Side-chain swaps in a minibinder against a bacterial CRM domain-containing protein

Target, a bacterial CRM domain-containing protein: MSTDPKHSAGLKGFQRTWLRGRAHPLKQVVQVGQGGVTDQVIEAVNAALLAHELIKVRLMRPDDKRGTANAVALRAGAELCGLVGHTAILYRAHPEKPKIVLPQKKEDATPD

Starting binder: DEELEELLQIIKELGRAVNRIKYRAKKNGLDTEEIRRILNAINRRLTEIYERLERILEERKKAQ

Structure prediction before any mutation:
Amino acid sequence: MSTDPKHSAGLKGFQRTWLRGRAHPLKQVVQVGQGGVTDQVIEAVNAALLAHELIKVRLMRPDDKRGTANAVALRAGAELCGLVGHTAILYRAHPEKPKIVLPQKKEDATPD
Amino acid sequence: DEELEELLQIIKELGRAVNRIKYRAKKNGLDTEEIRRILNAINRRLTEIYERLERILEERKKAQ
Repeated sequence: MSTDPKHSAGLKGFQRTWLRGRAHPLKQVVQVGQGGVTDQVIEAVNAALLAHELIKVRLMRPDDKRGTANAVALRAGAELCGLVGHTAILYRAHPEKPKIVLPQKKEDATPD
Repeated sequence: DEELEELLQIIKELGRAVNRIKYRAKKNGLDTEEIRRILNAINRRLTEIYERLERILEERKKAQ
């Protein structure tokens, strides 16, 4: 039996790419400083995700940026859409009033 | 190794569940400092477990 559920959580590849493109003009709204992934950082990330659903998080520790990005995503229950330089792109739909409508098919993700 | 990948997914699902509980607690006025600390501690431990299992999976793939 496959370990990869057919309709479970997670973003499809074209959805990650679409979200990364949508994130391009966004400002970084949370920073992970020298203290690392603290509870205070996670509370800030959570508030930003509830407000915006798609955010950029700046990582100040380059030697551990992949691990840090994964930890933030896991603790916030968010999807890691990409890691560009020292910026992690996180997505989490609002639990009651989602604002971002994800493309359902690859053709829906491109403009005419 | 398939079993390890399944455990990693289960930990992610638990982390999402904890975050939903945090949201509902805040929404319902039950977001006390004690409850926040407990839920944050659970998420930190889930993340630690995830990271350890991911390292084990990577080490086993290299040994193959």

All structures and binding outcomes described here are computed by a model, and none is measured.

Round 1. The binder takes a swap of E to R at position 2, a site in helix 1 with no steady hold on the target. The swap is predicted to be harmless, and the starting design remains the incumbent. The arginine finds no lasting partner either, which probably explains why reversing the charge matters so little.

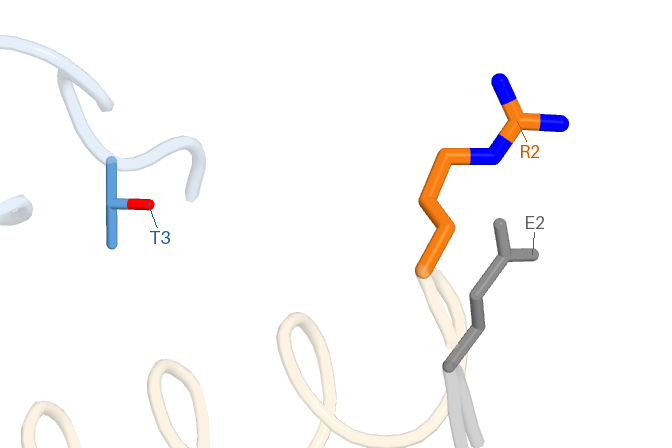
E to R at binder position 2, with the old side chain in gray, the new one in orange and target T3 in blue. Here and below, any dashes link polar atoms that lie close in one sampled model; the text counts only contacts that most of the models share.

Round 2. Two swaps come together, E to S at position 2 and K to Y at position 27. Binder E2 has no regular partner, while K27 forms a salt bridge with target E96. The pair is predicted to impair binding severely and is dropped. The model cannot place this variant with confidence. Losing the salt bridge is a plausible cause, although neither swap is tested alone.

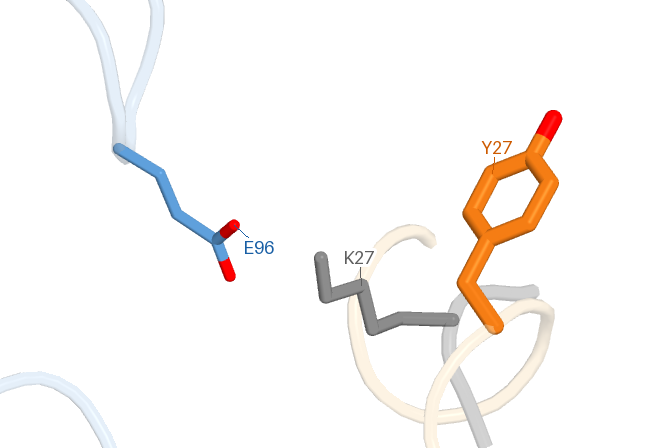
K to Y at binder position 27, shown with target E96.

Round 3. The swaps are N to Q at position 19 and E to Q at position 54. Binder N19 hydrogen-bonds to the backbone of target R75 and rests against A76, whereas binder E54 makes no steady contact. By the model, the variant is more likely to bind, and it becomes the incumbent. Q19 repeats the asparagine's contacts, Q54 stays free, and binder N43 gains a hydrogen bond to target R75. The longer amide may seat the helices better, or removing a negative charge may help; the two effects cannot be separated.

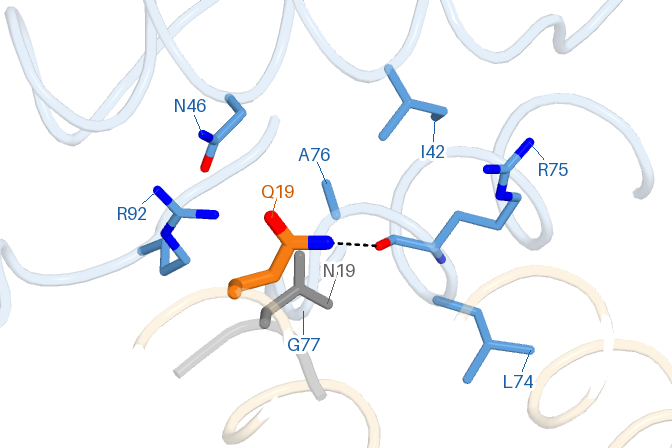
N to Q at binder position 19, among target residues including R75, A76 and G77.

Round 4. In helix 2, N to L at position 43 replaces a residue that lies against target R75 and hydrogen-bonds to it, backbone included. This is predicted to be helpful and is carried forward. Leucine gives up the hydrogen bonds but still packs against R75, while binder I11 and T47 pick up contacts with target L74 and A71, respectively. Arginine has a long nonpolar stem, and covering it may be worth more here than polar bonds that compete with water.

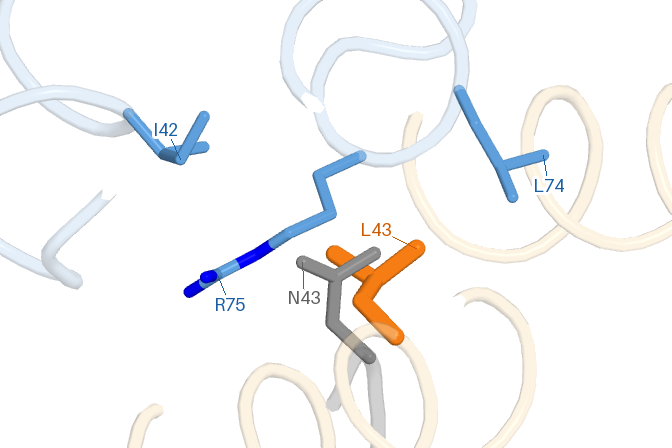
N to L at binder position 43, with target I42, L74 and R75.

Round 5. The swap is Y to W at position 23, where the tyrosine nestles against target L50, H94, P95 and E96 and hydrogen-bonds to E96. Predicted binding is about the same, so the incumbent stands. Tryptophan keeps the packing with L50, P95 and E96 but loses H94 and the hydrogen bond. A broad aromatic face seems to be enough for this patch, with no benefit from the second ring.

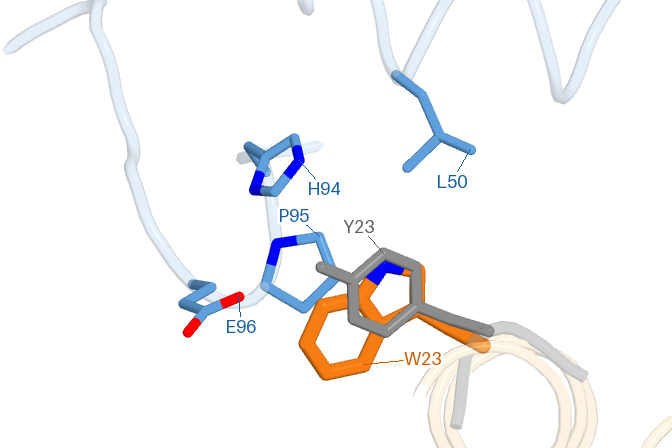
Y to W at binder position 23, beside target L50, H94, P95 and E96.

Round 6. This round pairs R to L at position 16 with R to K at position 44. Binder R16 forms a salt bridge with target E79, touches G77 and hydrogen-bonds to the backbone of S8. Binder R44 pairs with target D39 and lies against the like-charged R75. Together the swaps are predicted to be harmless, but they are not kept. L16 meets target G77 and R92, and K44 does what the arginine did. Binder K12 and R24 gain salt bridges to target E79 and E96, while binder N40 and T47 lose their packing against target D39 and R75. The gains and losses may roughly cancel.

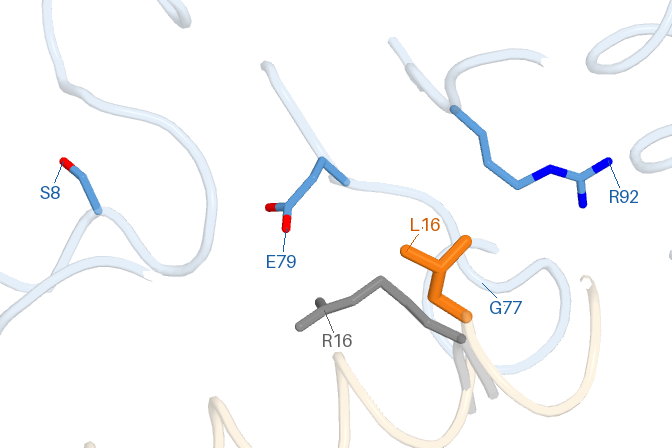
R to L at binder position 16, with target S8, G77, E79 and R92.

Round 7. In helix 1, Q to W at position 9 replaces a side chain that only grazes target A9. The swap is predicted to improve binding and joins the incumbent. Tryptophan lies against target H7 and A9, in the loop near the target's N terminus. Its large ring probably gives that loop a surface to rest on that glutamine cannot offer.

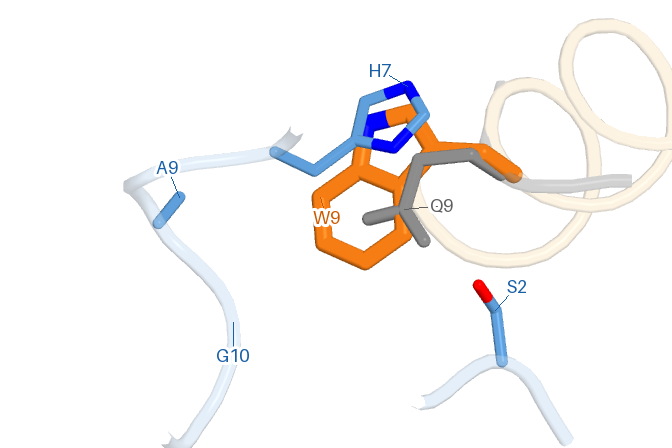
Q to W at binder position 9, near target S2, H7, A9 and G10.

Round 8. The swap is K to Y at position 12, where the lysine leans on target L74. The model makes this variant far less likely to bind, and lysine stays. Tyrosine touches target L74, G77, A78 and E79 and hydrogen-bonds to E79, but binder R16 loses its salt bridge to that glutamate. Trading positive charge and an ion pair for a neutral ring may be costly beside an acidic residue, even when the ring touches more of the target.

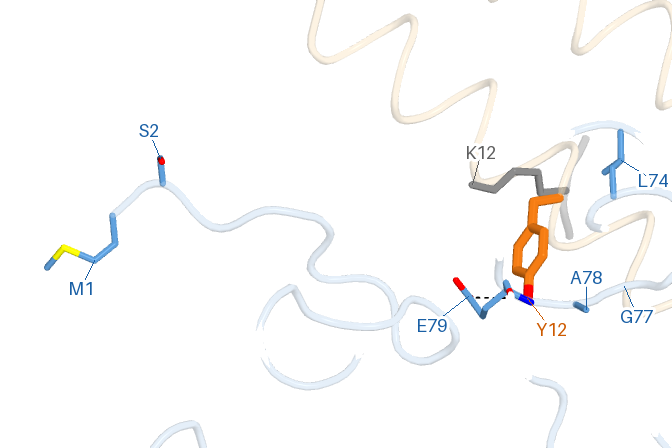
K to Y at binder position 12, with target residues including L74, G77, A78 and E79.

Round 9. Q to Y at position 19 is combined with Y to L at position 23. Binder Q19 holds the backbone of target R75 and touches A76, while binder Y23 covers target L50 and the H94 to E96 loop. The combination is predicted to be very harmful and is discarded. The binder shifts on the target: Y19 packs against and hydrogen-bonds to target R92, and L23 reaches only target P95. Binder I11 and T47 also part from target L74 and R75. Either the missing backbone bond or the missing aromatic cover could be responsible, as could both.

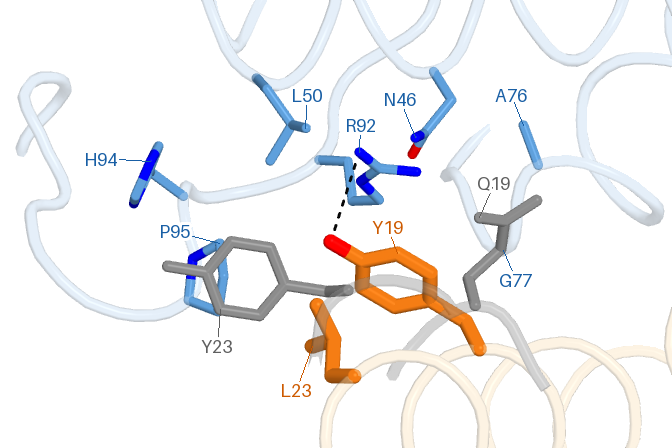
Q to Y at binder position 19 and Y to L at position 23, with target residues including L50, A76, R92 and P95.

Round 10. I to T at position 11 alters a residue in contact with target L74. The design is about as likely to bind as before, by the model, and isoleucine is retained. Threonine still reaches L74, which suggests that this contact tolerates a smaller, more polar side chain.

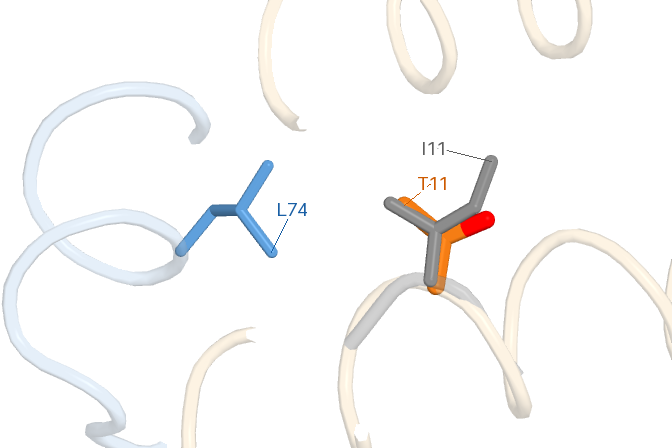
I to T at binder position 11, next to target L74.

Round 11. K to L at position 12 replaces the lysine that rests on target L74. A large loss of binding is predicted, so the incumbent is unchanged. Leucine keeps the L74 contact and binder Q19 adds one with target G77, so the contacts do not explain the result. Both leucine and tyrosine remove a positive charge near target E79, which may be their shared drawback.

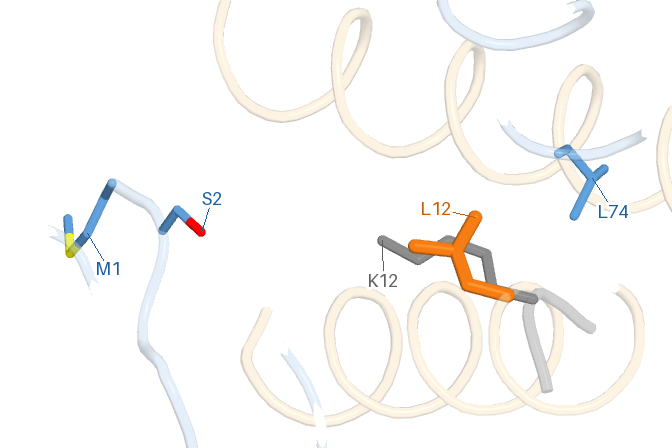
K to L at binder position 12, with target M1, S2 and L74.

Round 12. In helix 2, the swap is T to W at position 47, where threonine touches target A71 and R75. Binding is predicted to improve, and the variant takes over as incumbent. Tryptophan spreads across target N70, A71, L74 and R75, although binder I11 no longer reaches L74. The likely advantage is a flat ring system wide enough to span neighbouring turns of the target helix.

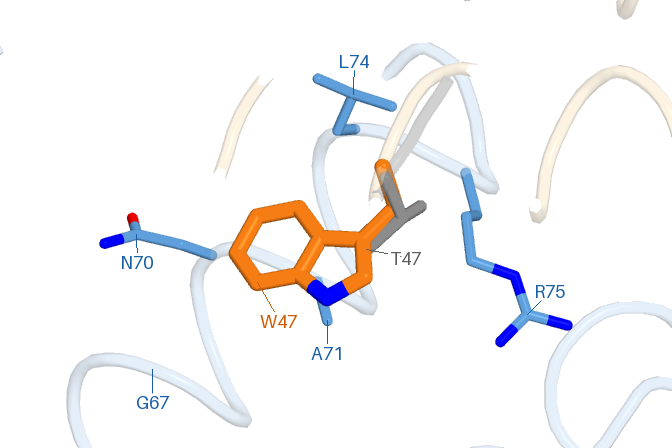
T to W at binder position 47, facing target G67, N70, A71, L74 and R75.

Round 13. L to Y at position 43 exchanges the leucine lying along target R75. This is predicted to be strongly harmful, and leucine remains. No reliable bound arrangement emerges, so there are no new contacts to interpret. Since the model prefers leucine to both asparagine and tyrosine, the site may need a nonpolar side chain yet lack room for a long, rigid ring.

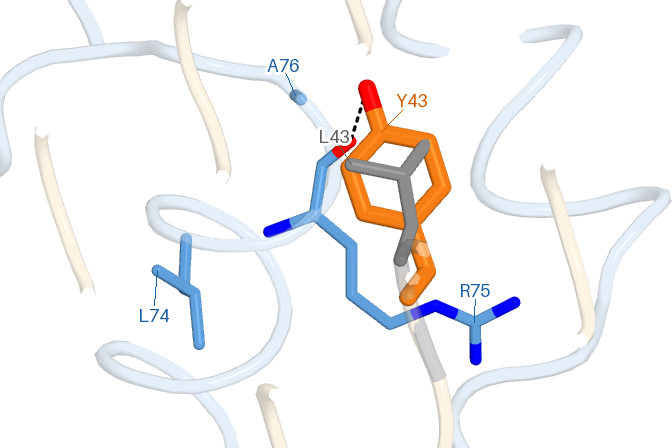
L to Y at binder position 43, with target L74, R75 and A76.

Round 14. Y to F at position 23 takes the hydroxyl off the tyrosine, which hydrogen-bonds to target E96 and sits against L50, H94, P95 and E96. The swap is predicted to be harmless, and the incumbent keeps its tyrosine. Phenylalanine preserves all the packing without the hydrogen bond. As with tryptophan in round 5, the inference is that the ring matters more than the hydroxyl.

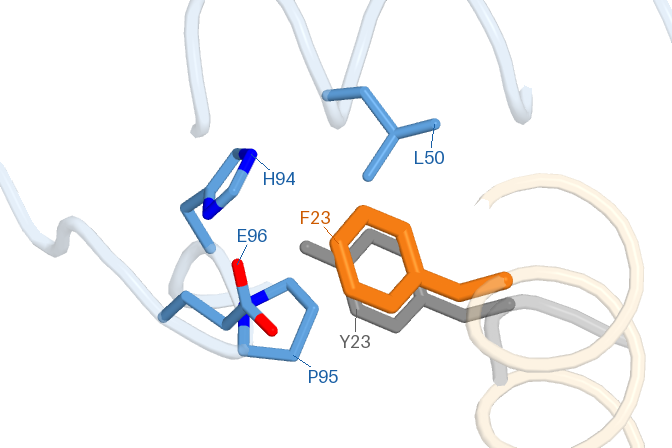
Y to F at binder position 23, beside target L50, H94, P95 and E96.

Round 15. The swap is E to T at position 6, where glutamate hydrogen-bonds to target H7 but also sits near the negatively charged target D4. The model predicts no clear change in binding, and the swap is not adopted. Threonine makes no steady contact, and binder W9 loses touch with target G10. Relief from charge repulsion may offset the lost interactions.

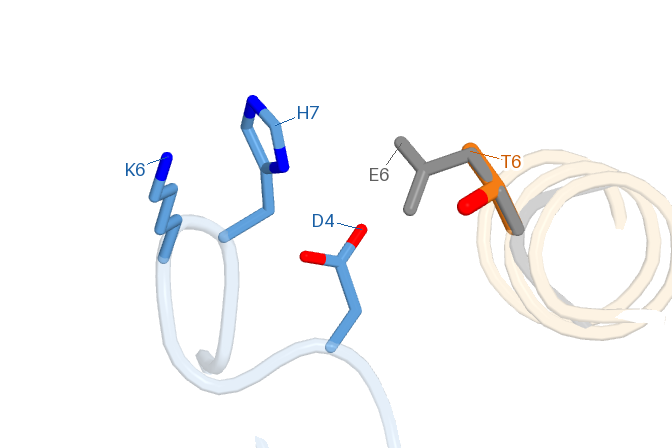
E to T at binder position 6, near target D4, K6 and H7.

Round 16. W to I at position 47 replaces the ring that covers target N70, A71, L74 and R75. By the model, the result is much less likely to bind, so tryptophan stays. Isoleucine still touches A71, L74 and R75 but misses N70. Nonpolar character alone appears insufficient: like threonine, isoleucine is short and branched near the backbone, and probably covers much less of the helix.

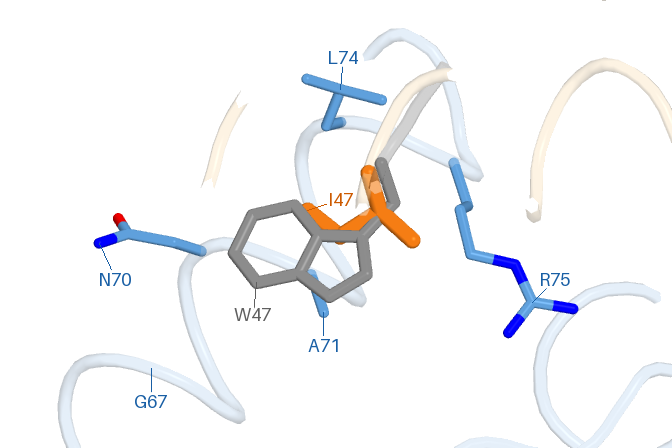
W to I at binder position 47, facing target G67, N70, A71, L74 and R75.

Round 17. W to S at position 9 comes with Q to E at position 19. Binder W9 rests on target H7, A9 and G10, while binder Q19 bonds to the backbone of target R75 and touches A76. The pair is predicted to impair binding greatly and is set aside. S9 has no lasting contact. E19 hydrogen-bonds to target N46, forms a salt bridge with R92 and touches A76 and G77, but the backbone bond is gone. A charged glutamate cannot donate a hydrogen bond as glutamine can. That difference, the loss of the ring at position 9, or both may outweigh the new polar contacts.

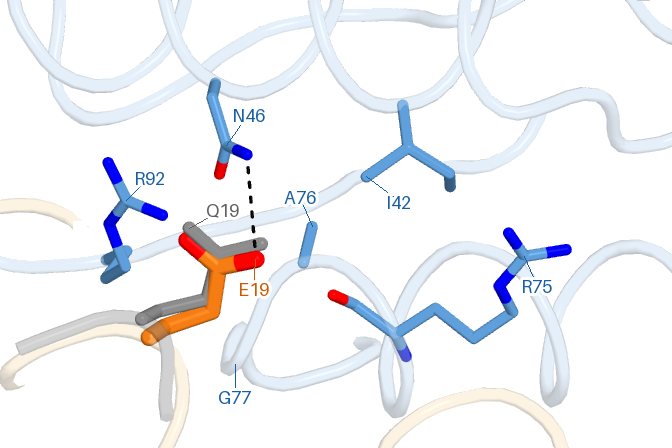
Q to E at binder position 19, among target residues including N46, R75, A76 and R92.

The best design overall is the incumbent from round 12, which the model finds far more likely to bind than the start, with a confidently predicted interface. It carries Q to W at position 9, N to Q at 19, N to L at 43, T to W at 47 and E to Q at 54.

Final binder: DEELEELLWIIKELGRAVQRIKYRAKKNGLDTEEIRRILNAILRRLWEIYERLQRILEERKKAQ

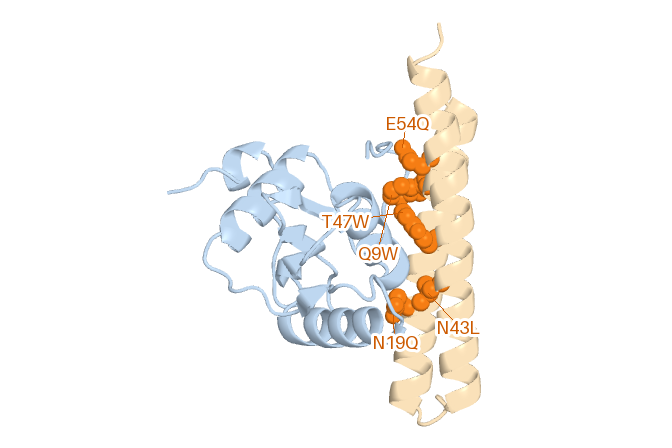
The whole final complex, with the target in pale blue, the binder in pale orange and the side chains that differ from the start as orange spheres.

Against this target, the predictions favor a binder that covers the helical stretch from target N70 to A76 with side chains of well-matched size. Binder position 47 does best with a broad tryptophan and position 43 with a medium-sized leucine, while binder Y50 adds packing against target L74. Two other aromatic residues engage target loops: tryptophan at binder position 9 lies on H7, A9 and G10, and tyrosine, phenylalanine or tryptophan at binder position 23 serves about equally well by P95 and E96. At binder position 19, the favored designs keep a neutral amide bonded to the backbone of target R75, though that position is never changed alone.

Around this packing, the favored design meets the target's acidic residues with positive charges: binder R16 with target E79, K22 with E43, K27 with E96 and R44 with D39. Binder N40 adds a hydrogen bond to target E43. Not every pair appears essential, since R16 is lost without predicted cost in a variant where binder K12 takes over its partner. Binder positions 2, 6 and 11 tolerate the single swaps tried. The predictions argue against tyrosine or leucine in place of binder K12, tyrosine at position 43 and a short branched side chain at 47. With less certainty, because the evidence comes from paired swaps, they also discourage giving up the amide at 19, the aromatic ring at 23 or the lysine at 27.